# Refining an antibody against a bacterial DUF4031 protein

A tryptophan on one of the target's strands offers a broad aromatic face to an approaching antibody, with helices and positively charged loops completing the site. The target is a bacterial DUF4031 domain-containing protein, and the binder is an antibody Fv. All structures and binding effects described here were computed, not measured in a laboratory.

Target sequence: MAVYVDKPIWEQGGRLWCHLTADTAEELHAFATKLGLRRSRFQSKSARPWVDHYDIAEPKRGQAVALGAVEITLAQAGAQIARKREAARRGSGG

Starting antibody: VH: QVQLVQSGAEVRKPGASVKVSCKASGDSFTGYIYSWVRQAPGQGLEWMGSIFPVFDNTAYAQKFQGRVTITADESTSTAYMELSSLRSEDTAIYYCAREDVDHLVLESWGKGTLVTVSS VL: DIQMTQSPSTLSASIGDRVTITCRASEGINSALAWYQQKPGKAPKLLIYKYSTSWSGAPSRFSGSGSGTDFTLTISSLQPDDFATYYCQQPYNSNFTFGGGTKLEIK

Modelled complex:
Amino acid sequence: MAVYVDKPIWEQGGRLWCHLTADTAEELHAFATKLGLRRSRFQSKSARPWVDHYDIAEPKRGQAVALGAVEITLAQAGAQIARKREAARRGSGG
Amino acid sequence: QVQLVQSGAEVRKPGASVKVSCKASGDSFTGYIYSWVRQAPGQGLEWMGSIFPVFDNTAYAQKFQGRVTITADESTSTAYMELSSLRSEDTAIYYCAREDVDHLVLESWGKGTLVTVSS
Amino acid sequence: DIQMTQSPSTLSASIGDRVTITCRASEGINSALAWYQQKPGKAPKLLIYKYSTSWSGAPSRFSGSGSGTDFTLTISSLQPDDFATYYCQQPYNSNFTFGGGTKLEIK
């Protein structure tokens, strides 16, 4: 079970942002709590829970890596989300 | 290898809107960034904006902020660029391109869509 | 926005010449600079990324170099197929920007 950070390329407010994701919602929120993230950084779309994430930037990104978050490429982030989508659709359609 | 198939040429009057499509085929759509770059006659390349469909992240060049909307539909593997409040200066070839997300370079380009804005 | 200043805007050269084209970023781009070649009526083609790494299929006579915010594309021995317009581009963040282009013409 792991928590991931992708490339910080999205510019907003003079900072570069990336996505903090996890294999499960429980891991995501637990890790976000350890990182001291405000819930306002949580992004959720009710019809697409597989894209749930936190937006983070430095210094939080570096802190996430130090706490064990795995650095991934954007291609790997896309693959992770596709896996989570497939799992969610099997569970709900089952 | 991806092929980016763009919609056909458009003619519009000033003040109208245009929406150009870019369908990715022959490869995965998800996990890539799609960019829109235009080129007016005799001019250089001008980045307009990009989308990462996985998270629906968008970025827009400041010049086009408020006039451009970039969207994606994963179910059809298609990215869209809509430019509103058209002016004659918007006459250009509009390219879509896919980024190699590991290197953030525009590795694959569509053939372009000519948009002509004239009264 | 990071501005990319490309020079010269037009360059005349002969077959066999060594040609250099420069690009300067208005701020640091962490060596994330790409070079593209475009021929009339065609989409651009990627030549160089990470300022010095050749993209697959780029002819070996094309090389990139750079230091700080200053970057250079070099063509070691100009061939007829090389007469085109060249663009640098920073893809460091989501605000991608291109240089103004360098049109390479036959002398």
């Amino acid at each position: 079970m792991a928590v991931y950070v992708d490339k910080p390329i999205w510019e907003q407010g003079g900072r570069l942002w990336c996505h903090l994701t996890a294999d499960t919602a429980e891991e995501l929120h637990a890790f976000a709590t350890k990182l001291g993230l405000r819930r306002s950084r949580f992004q959720s779309k009710s019809a697409r829970p597989w894209v749930d994430h936190y937006d983070i930037a430095e210094p939080k990104r570096g802190q996430a890596v130090a706490l064990g978050a795995v650095e991934i490429t954007l291609a790997q982030a896309g693959a992770q989300i596709a896996r989570k989508r497939e799992a969610a659709r099997r569970g709900s359609g089952g | 290898q991806v092929q980016l198939v763009q919609s056909g040429a458009e003619v519009r009057k000033p003040g109208a809107s245009v929406k150009v499509s870019c369908k990715a085929s022959g490869d995965s759509f998800t996990g890539y960034i799609y960019s829109w770059v235009r080129q007016a006659p005799g001019q250089g390349l001008e980045w307009m904006g990009s989308i990462f469909p996985v998270f629906d992240n968008t970025a827009y060049a400041q010049k086009f902020q408020g006039r451009v909307t970039i969207t994606a539909d994963e179910s059809t593997s298609t990215a869209y660029m809509e430019l509103s409040s058209l002016r004659s200066e918007d006459t250009a070839i509009y390219y879509c391109a896919r980024e190699d997300v590991d290197h953030l370079v525009l590795e694959s380009w569509g053939k372009g869509t000519l948009v002509t804005v004239s009264s | 926005d990071i501005q990319m200043t490309q020079s010269p805007s037009t360059l005349s050269a002969s077959i066999g010449d060594r040609v250099t084209i420069t690009c300067r970023a208005s701020e640091g781009i962490n060596s994330a600079l790409a070079w593209y070649q475009q021929k009339p009526g065609k989409a651009p083609k990627l030549l160089i990324y990470k300022y010095s790494t050749s993209w697959s299929g780029a002819p070996s006579r094309f090389s990139g170099s750079g230091s700080g915010t200053d970057f250079t594309l070099t063509i070691s021995s100009l061939q007829p197929d090389d007469f085109a317009t060249y663009y640098c581009q920073q893809p460091y963040n989501s605000n991608f920007t291109f240089g103004g282009g360098t049109k390479l013409e036959i002398k």

Numbering runs sequentially along each chain, and antibody residues are labelled heavy-chain or light-chain.

In the starting model, heavy-chain Ile33, Phe52 and Asn57 and light-chain Ser94 gathered around that tryptophan, target Trp10. Each round introduced several mutations into the best design so far.

## Round 1: heavy-chain F55R, N57H, D102R and light-chain S94Y

This variant's predicted affinity sank far below that of the starting design. Heavy-chain Phe55, in CDR-H2, had rested against target His19, Thr21, His53 and Ile81, while heavy-chain Asn57 hydrogen-bonded to target His19. Heavy-chain Asp102 and light-chain Ser94 had made backbone hydrogen bonds near the target's Trp10 strand. No reliable complex emerged, although added arginines may have suited this already basic site poorly.

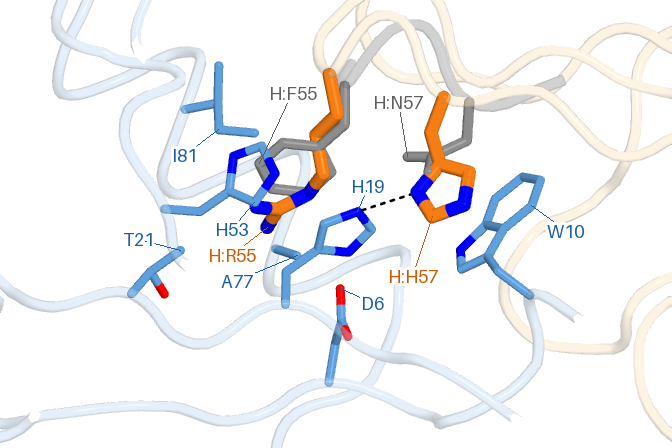
Heavy-chain F55R and N57H near target Trp10, His19 and His53, with old side chains gray, new ones orange and target residues blue. These views use one predicted model apiece and draw its polar contacts as dashes; only those that persist from model to model count as bonds in the text.

## Round 2: heavy-chain G31N, V54L, F55I and N57K

This version was predicted to bind far less tightly than the starting design. Heavy-chain Gly31, in CDR-H1, had grazed the target helix at Leu74, Ala75 and Gly78, and heavy-chain Val54 had leaned on target Ile81. Both grew larger while heavy-chain position 55 lost its ring, but without a trustworthy pose the cause remained unclear.

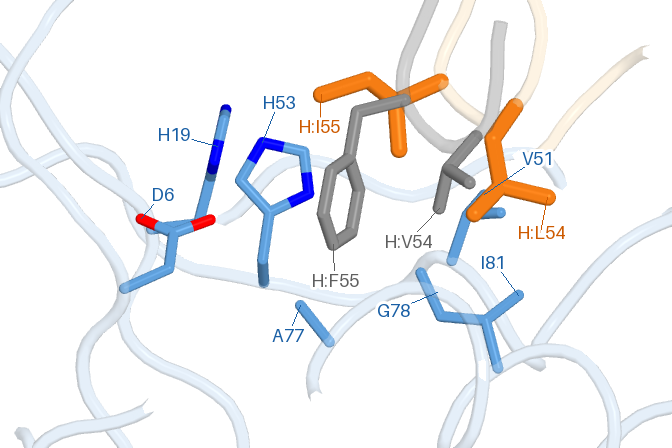
Heavy-chain F55I and V54L near target His19, His53 and Ile81.

## Round 3: heavy-chain G31M, F55T, N57L and light-chain S94Y

With these mutations, computed binding fell steeply, and the antibody could not be placed with confidence. Threonine offers much less surface than heavy-chain Phe55 did, and leucine cannot reproduce the side-chain hydrogen bond from heavy-chain Asn57 to target His19. Either loss may have contributed.

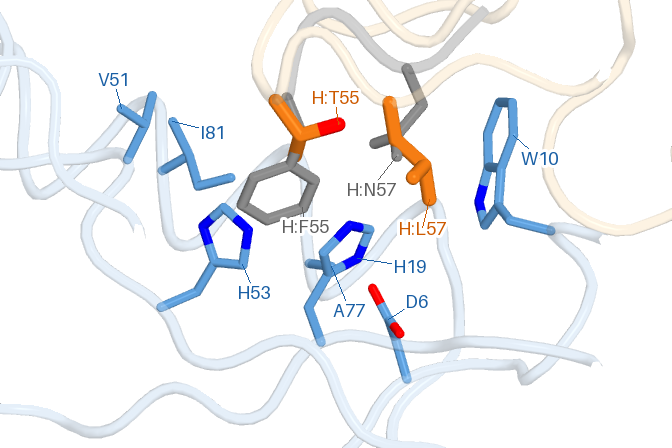
Heavy-chain F55T and N57L near target Trp10, His19 and His53.

## Round 4: heavy-chain F52Y, V54I, N57R and light-chain S94F

This variant's predicted affinity dropped below that of the starting design. Heavy-chain Tyr52 preserved the packing on target Trp10, His19 and Leu74. Heavy-chain Ile54 added a backbone hydrogen bond to target Arg48, and heavy-chain Arg57 added a salt bridge to target Asp55.

However, light-chain Phe94, in CDR-L3, lost the serine's hydrogen bonds to the backbone of target Ile9 and Glu11. Heavy-chain Phe55 also slipped off target Ile81, and light-chain Tyr92 off target Leu16. Together, the losses apparently outweighed the gains.

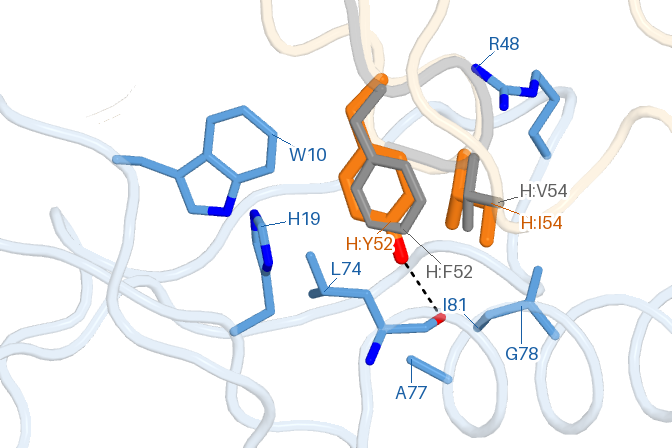
Heavy-chain F52Y and V54I near target Trp10, His19, Arg48 and Ile81.

## Round 5: heavy-chain V54M, N57M, V101E and light-chain S94L

This antibody was expected to bind much more weakly than the starting design, and it yielded no dependable pose. Heavy-chain Val101, in CDR-H3, had packed against target Leu74 and Ala75. A charged glutamate would plausibly be uncomfortable on that nonpolar patch, though the accompanying mutations prevented firm attribution.

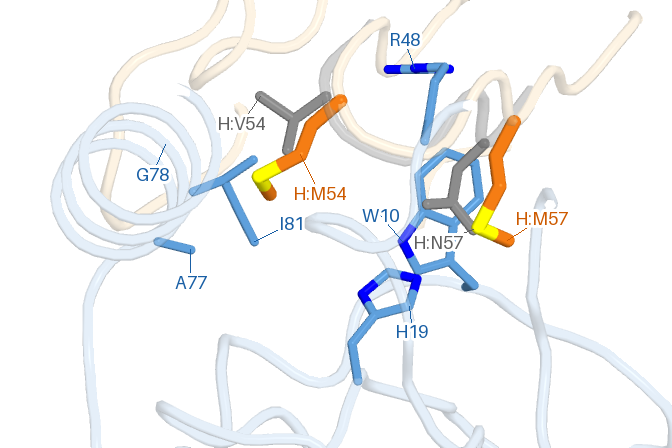
Heavy-chain V54M and N57M near target Trp10, His19 and Ile81.

## Round 6: heavy-chain V54I, F55M, N57K and light-chain N93T

After these mutations, predicted binding stayed about level, and the starting design was retained. Heavy-chain Ile54 spread over target Gly78, Ile81 and Ala82, while heavy-chain Met55 left the target histidines for Ala77 and Ile81. Light-chain Thr93 settled on target Leu16, and heavy-chain Asp56 gained a salt bridge to target Arg48.

In exchange, heavy-chain Lys57 lacked the hydrogen bond to target His19, and heavy-chain Ile33 and Phe52 lost packing. The changes seemed to cancel.

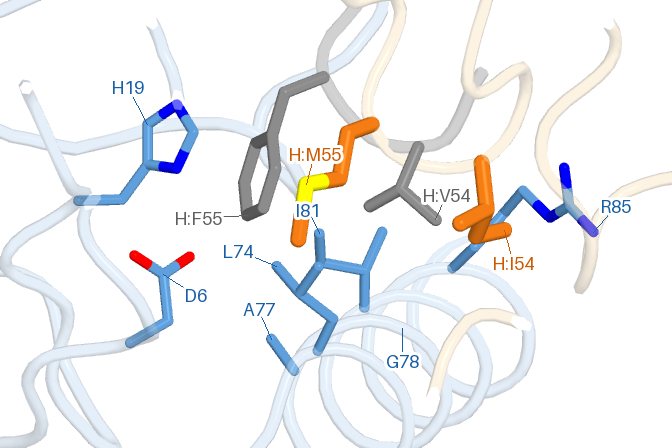
Heavy-chain F55M and V54I near target His19, Ala77, Gly78 and Ile81.

## Round 7: heavy-chain G31F, P53E, T58F and light-chain S94D

This variant's modelled affinity fell far below that of the starting design. Heavy-chain Phe31 covered the target helix from Leu74 to Ile81, and heavy-chain Glu53 formed salt bridges with target Lys45 and Arg48. Heavy-chain Phe58, like the threonine before it, only brushed target Trp10.

Light-chain Asp94 lost the hydrogen bond to target Glu11, heavy-chain Phe52 left target Leu74, and light-chain Tyr92 left target Leu16. These contacts did not readily explain so large a decline.

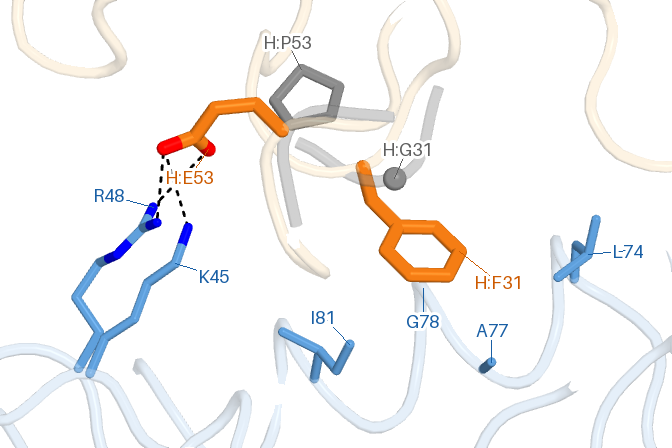
Heavy-chain G31F and P53E near target Lys45, Arg48, Leu74 and Ile81, with the old binder laid onto the new pose.

## Round 8: heavy-chain F55R, N57W, L104I and light-chain N93D

This version was predicted to bind far more weakly than the starting design, with no convincing placement. Heavy-chain Leu104 had packed on target Ile9, whereas light-chain Asn93 had made only glancing contact. Arginine and bulky tryptophan may have crowded CDR-H2 against target His19, but this was not tested separately.

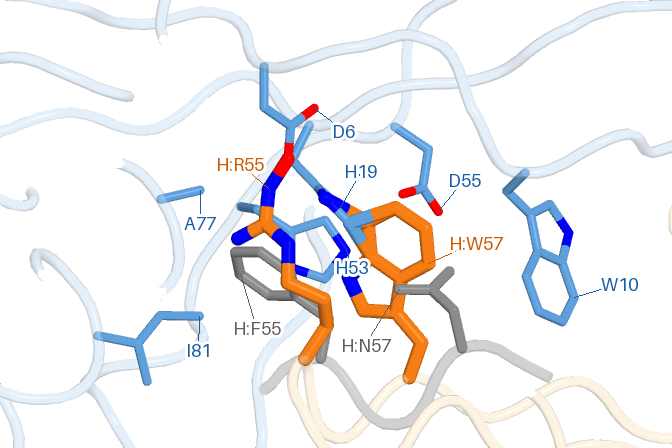
Heavy-chain F55R and N57W near target Trp10, His19 and His53.

## Round 9: heavy-chain T30L, V54I, V101P and light-chain N93H

With these mutations, predicted binding rose, and all were carried forward in a new best design. Heavy-chain Ile54 packed between target Val51 and Ile81, a natural setting for a branched hydrocarbon. Both it and heavy-chain Pro53 made backbone hydrogen bonds to target Arg48. Heavy-chain Pro101 kept the valine's packing on target Leu74 and Ala75, perhaps while stiffening CDR-H3.

Light-chain His93 packed on target Leu16, heavy-chain Leu30 merely skimmed the helix, and heavy-chain framework Glu74 gained a hydrogen bond to target Trp50. The gain came despite lost contacts from heavy-chain Phe55 to target Ile81 and from CDR-H3 to target Lys7 and Ile9. No single mutation could claim it.

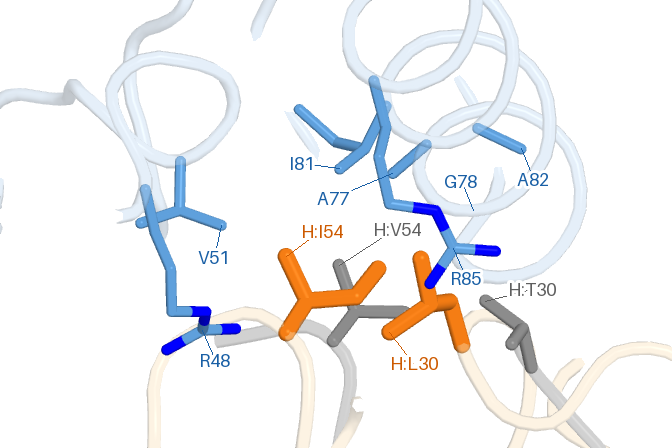
Heavy-chain V54I and T30L near target Arg48, Val51, Ile81 and Arg85.

## Round 10: heavy-chain L30I, G31A, D56T and L104H

This variant's predicted affinity sank well below that of the best design so far, a large loss. Heavy-chain Ile30 remained peripheral, heavy-chain Ala31 packed on target Gly78, and heavy-chain His104 hydrogen-bonded to target Lys7. However, heavy-chain Asp56 had formed salt bridges with target Lys45 and Arg48, and neutral threonine made no lasting contact. Losing that charge pairing was a plausible cause, alongside heavy-chain Phe55 leaving target Val51.

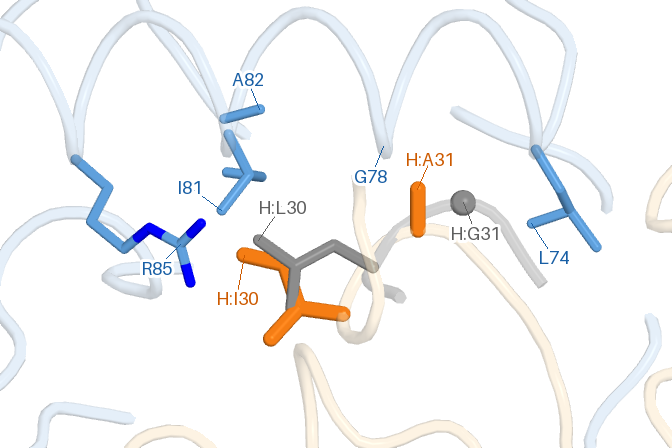
Heavy-chain L30I and G31A near target Gly78, Ile81 and Arg85.

## Round 11: heavy-chain F52Y, F55M, N57K and P101V

This antibody was computed to bind far less tightly than the best design so far, and its pose was unresolved. The mutations altered the CDR-H2 residues surrounding target His19 all at once and removed the CDR-H3 proline. F55M and N57K had been tolerated in round 6, suggesting that their effect depended on the surrounding sequence.

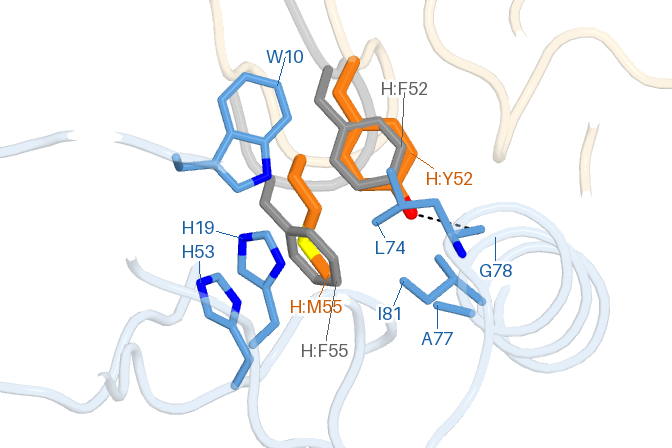
Heavy-chain F55M and F52Y near target Trp10, His19, His53 and Leu74.

## Round 12: heavy-chain F55M, N57K, P101V and light-chain H93T

These mutations lowered predicted binding relative to the best design so far. Heavy-chain Val101 and light-chain Thr93 kept their predecessors' contacts. Heavy-chain Met55, however, packed only on target Ile81, and heavy-chain Lys57 only on target Trp10. Heavy-chain Phe52 also left target His19, and heavy-chain Pro53 lost its bond to target Arg48. Extra helix packing by heavy-chain Ile54 apparently could not compensate.

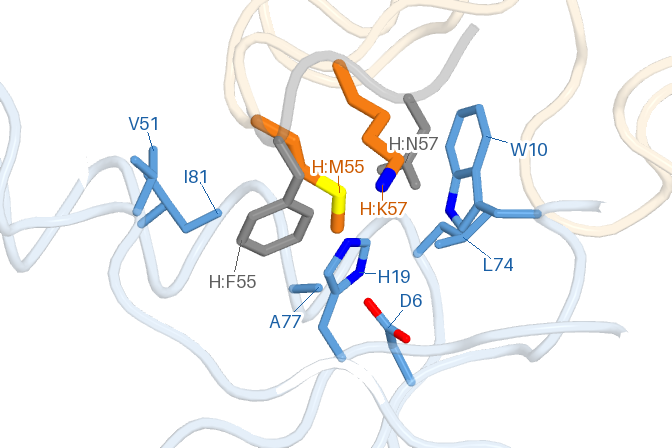
Heavy-chain F55M and N57K near target Trp10, His19, Val51 and Ile81.

## Round 13: heavy-chain F55M, P101V and light-chain Y51A, W55E

This variant's expected affinity fell far below that of the best design so far, and no credible complex was obtained. Light-chain Tyr51 and Trp55, in CDR-L2, had no persistent target contact, so any effect there was probably indirect. The heavy-chain mutations again removed the ring facing the target histidines and the proline beside target Leu74.

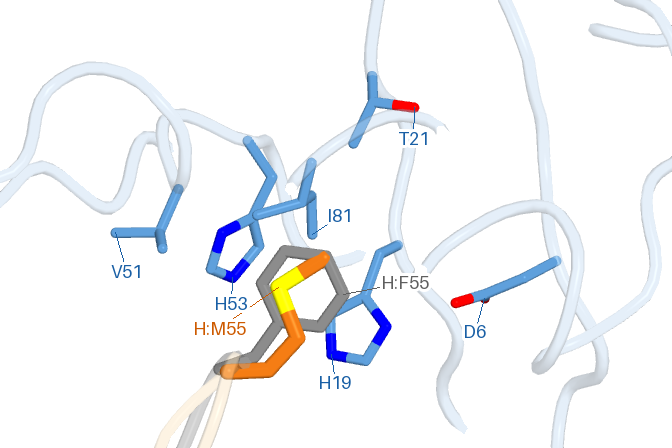
Heavy-chain F55M near target His19, Thr21, Val51 and His53.

## Round 14: heavy-chain F52E, P101Q, D102E and L104N

This version was predicted to bind much less tightly than the best design so far. Heavy-chain Glu52 still reached target Trp10 and Leu74 but lost His19, while heavy-chain Gln101 kept target Ala75 but lost Leu74. Heavy-chain Glu102 and Asn104 gained hydrogen bonds to target Lys7. Those bonds seemed a poor trade for placing polar groups against a largely nonpolar surface.

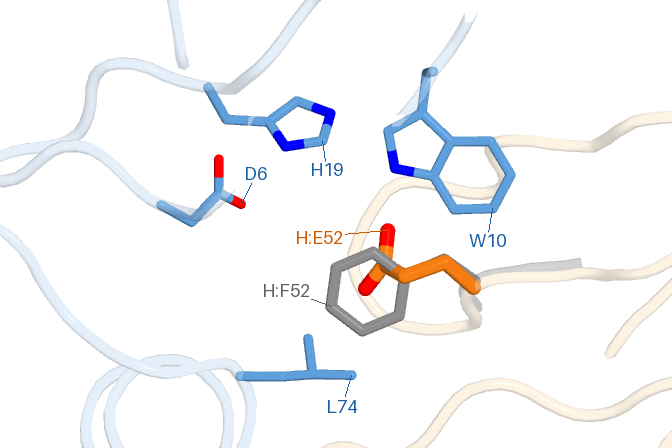
Heavy-chain F52E near target Trp10, His19 and Leu74.

## Round 15: heavy-chain F52W, F55I, N57P and A59V

With these CDR-H2 mutations, modelled binding dropped sharply from the best design so far. Heavy-chain Trp52 extended to target Ala77, and heavy-chain Val59 packed on target Trp10. Heavy-chain Ile55 gained target Ile81 and a backbone bond to Lys45 but gave up Thr21, Val51 and His53. Heavy-chain Pro57 could not hydrogen-bond to target His19, and heavy-chain Glu74 lost its bond to target Trp50. The new packing apparently did not replace the original fit.

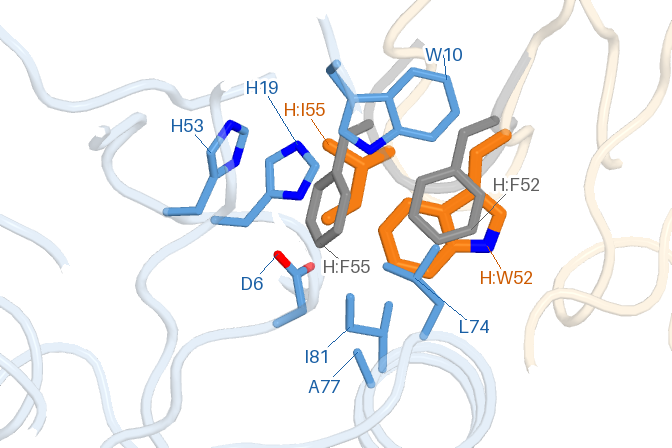
Heavy-chain F55I and F52W near target Trp10, His19, His53 and Ala77.

## Round 16: heavy-chain F52Y, P53D and light-chain S94F, N95P

This variant's predicted affinity rose above that of the best design so far, and its mutations were kept. Heavy-chain Tyr52 maintained the aromatic packing on target Trp10, His19 and Leu74. Heavy-chain Asp53 preserved the backbone hydrogen bond to target Arg48 and added negative charge near that basic loop.

Light-chain Phe94 exchanged a hydrogen bond to the target Ile9 backbone for packing on Ile9 and Trp10. Light-chain Pro95 made no steady contact but may have shaped CDR-L3. F52Y and S94F had also appeared in the unfavorable round 4, so neither guaranteed improvement.

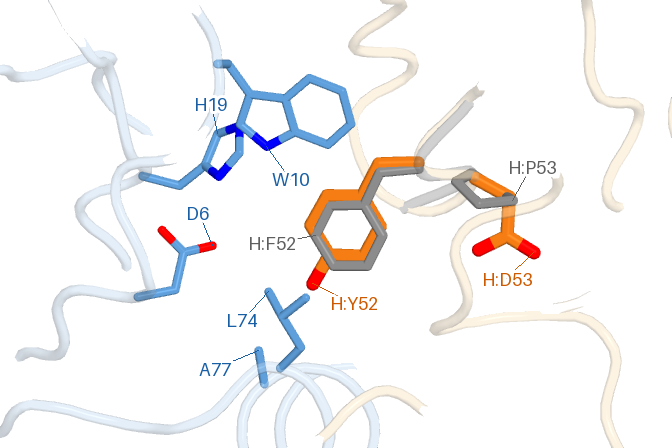
Heavy-chain F52Y and P53D, shown with target Trp10, His19 and Leu74.

## The resulting design

The best design overall came from round 16. It combined heavy-chain T30L, F52Y, P53D, V54I and V101P with light-chain N93H, S94F and N95P. Its interface was modelled confidently, and its predicted binding was far better than at the start.

Final antibody: VH: QVQLVQSGAEVRKPGASVKVSCKASGDSFLGYIYSWVRQAPGQGLEWMGSIYDIFDNTAYAQKFQGRVTITADESTSTAYMELSSLRSEDTAIYYCAREDPDHLVLESWGKGTLVTVSS VL: DIQMTQSPSTLSASIGDRVTITCRASEGINSALAWYQQKPGKAPKLLIYKYSTSWSGAPSRFSGSGSGTDFTLTISSLQPDDFATYYCQQPYHFPFTFGGGTKLEIK

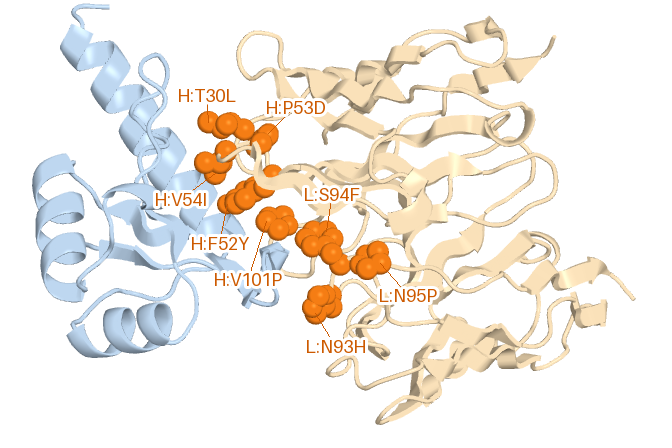
The whole final complex, with the target pale blue, the binder pale orange and side chains that differ from the start as orange spheres.

## What this target wants from a binder

The predictions favored enclosing target Trp10 with nonpolar and aromatic side chains, here heavy-chain Ile33 and Tyr52 and light-chain Phe94. Around target His19, they favored the ring of heavy-chain Phe55 and the compact hydrogen-bonding amide of heavy-chain Asn57. No variant replacing either improved, although one replacing both held level.

The target's helical face suited modest hydrophobic residues, with heavy-chain Ile54 against Ile81 and heavy-chain Pro101 against Leu74 and Ala75. Its basic residues suited acids, with heavy-chain Asp56 pairing with target Lys45 and Arg48, and heavy-chain Glu74 with target Arg48 and Arg85.

Because mutations always came in groups, these preferences remain inferences. The predictions argued against removing the heavy-chain Asp56 charge, putting polar or charged residues at heavy-chain position 101, replacing the ring at heavy-chain position 52 with an acid, or sacrificing the fit around target His19 for additional contacts elsewhere.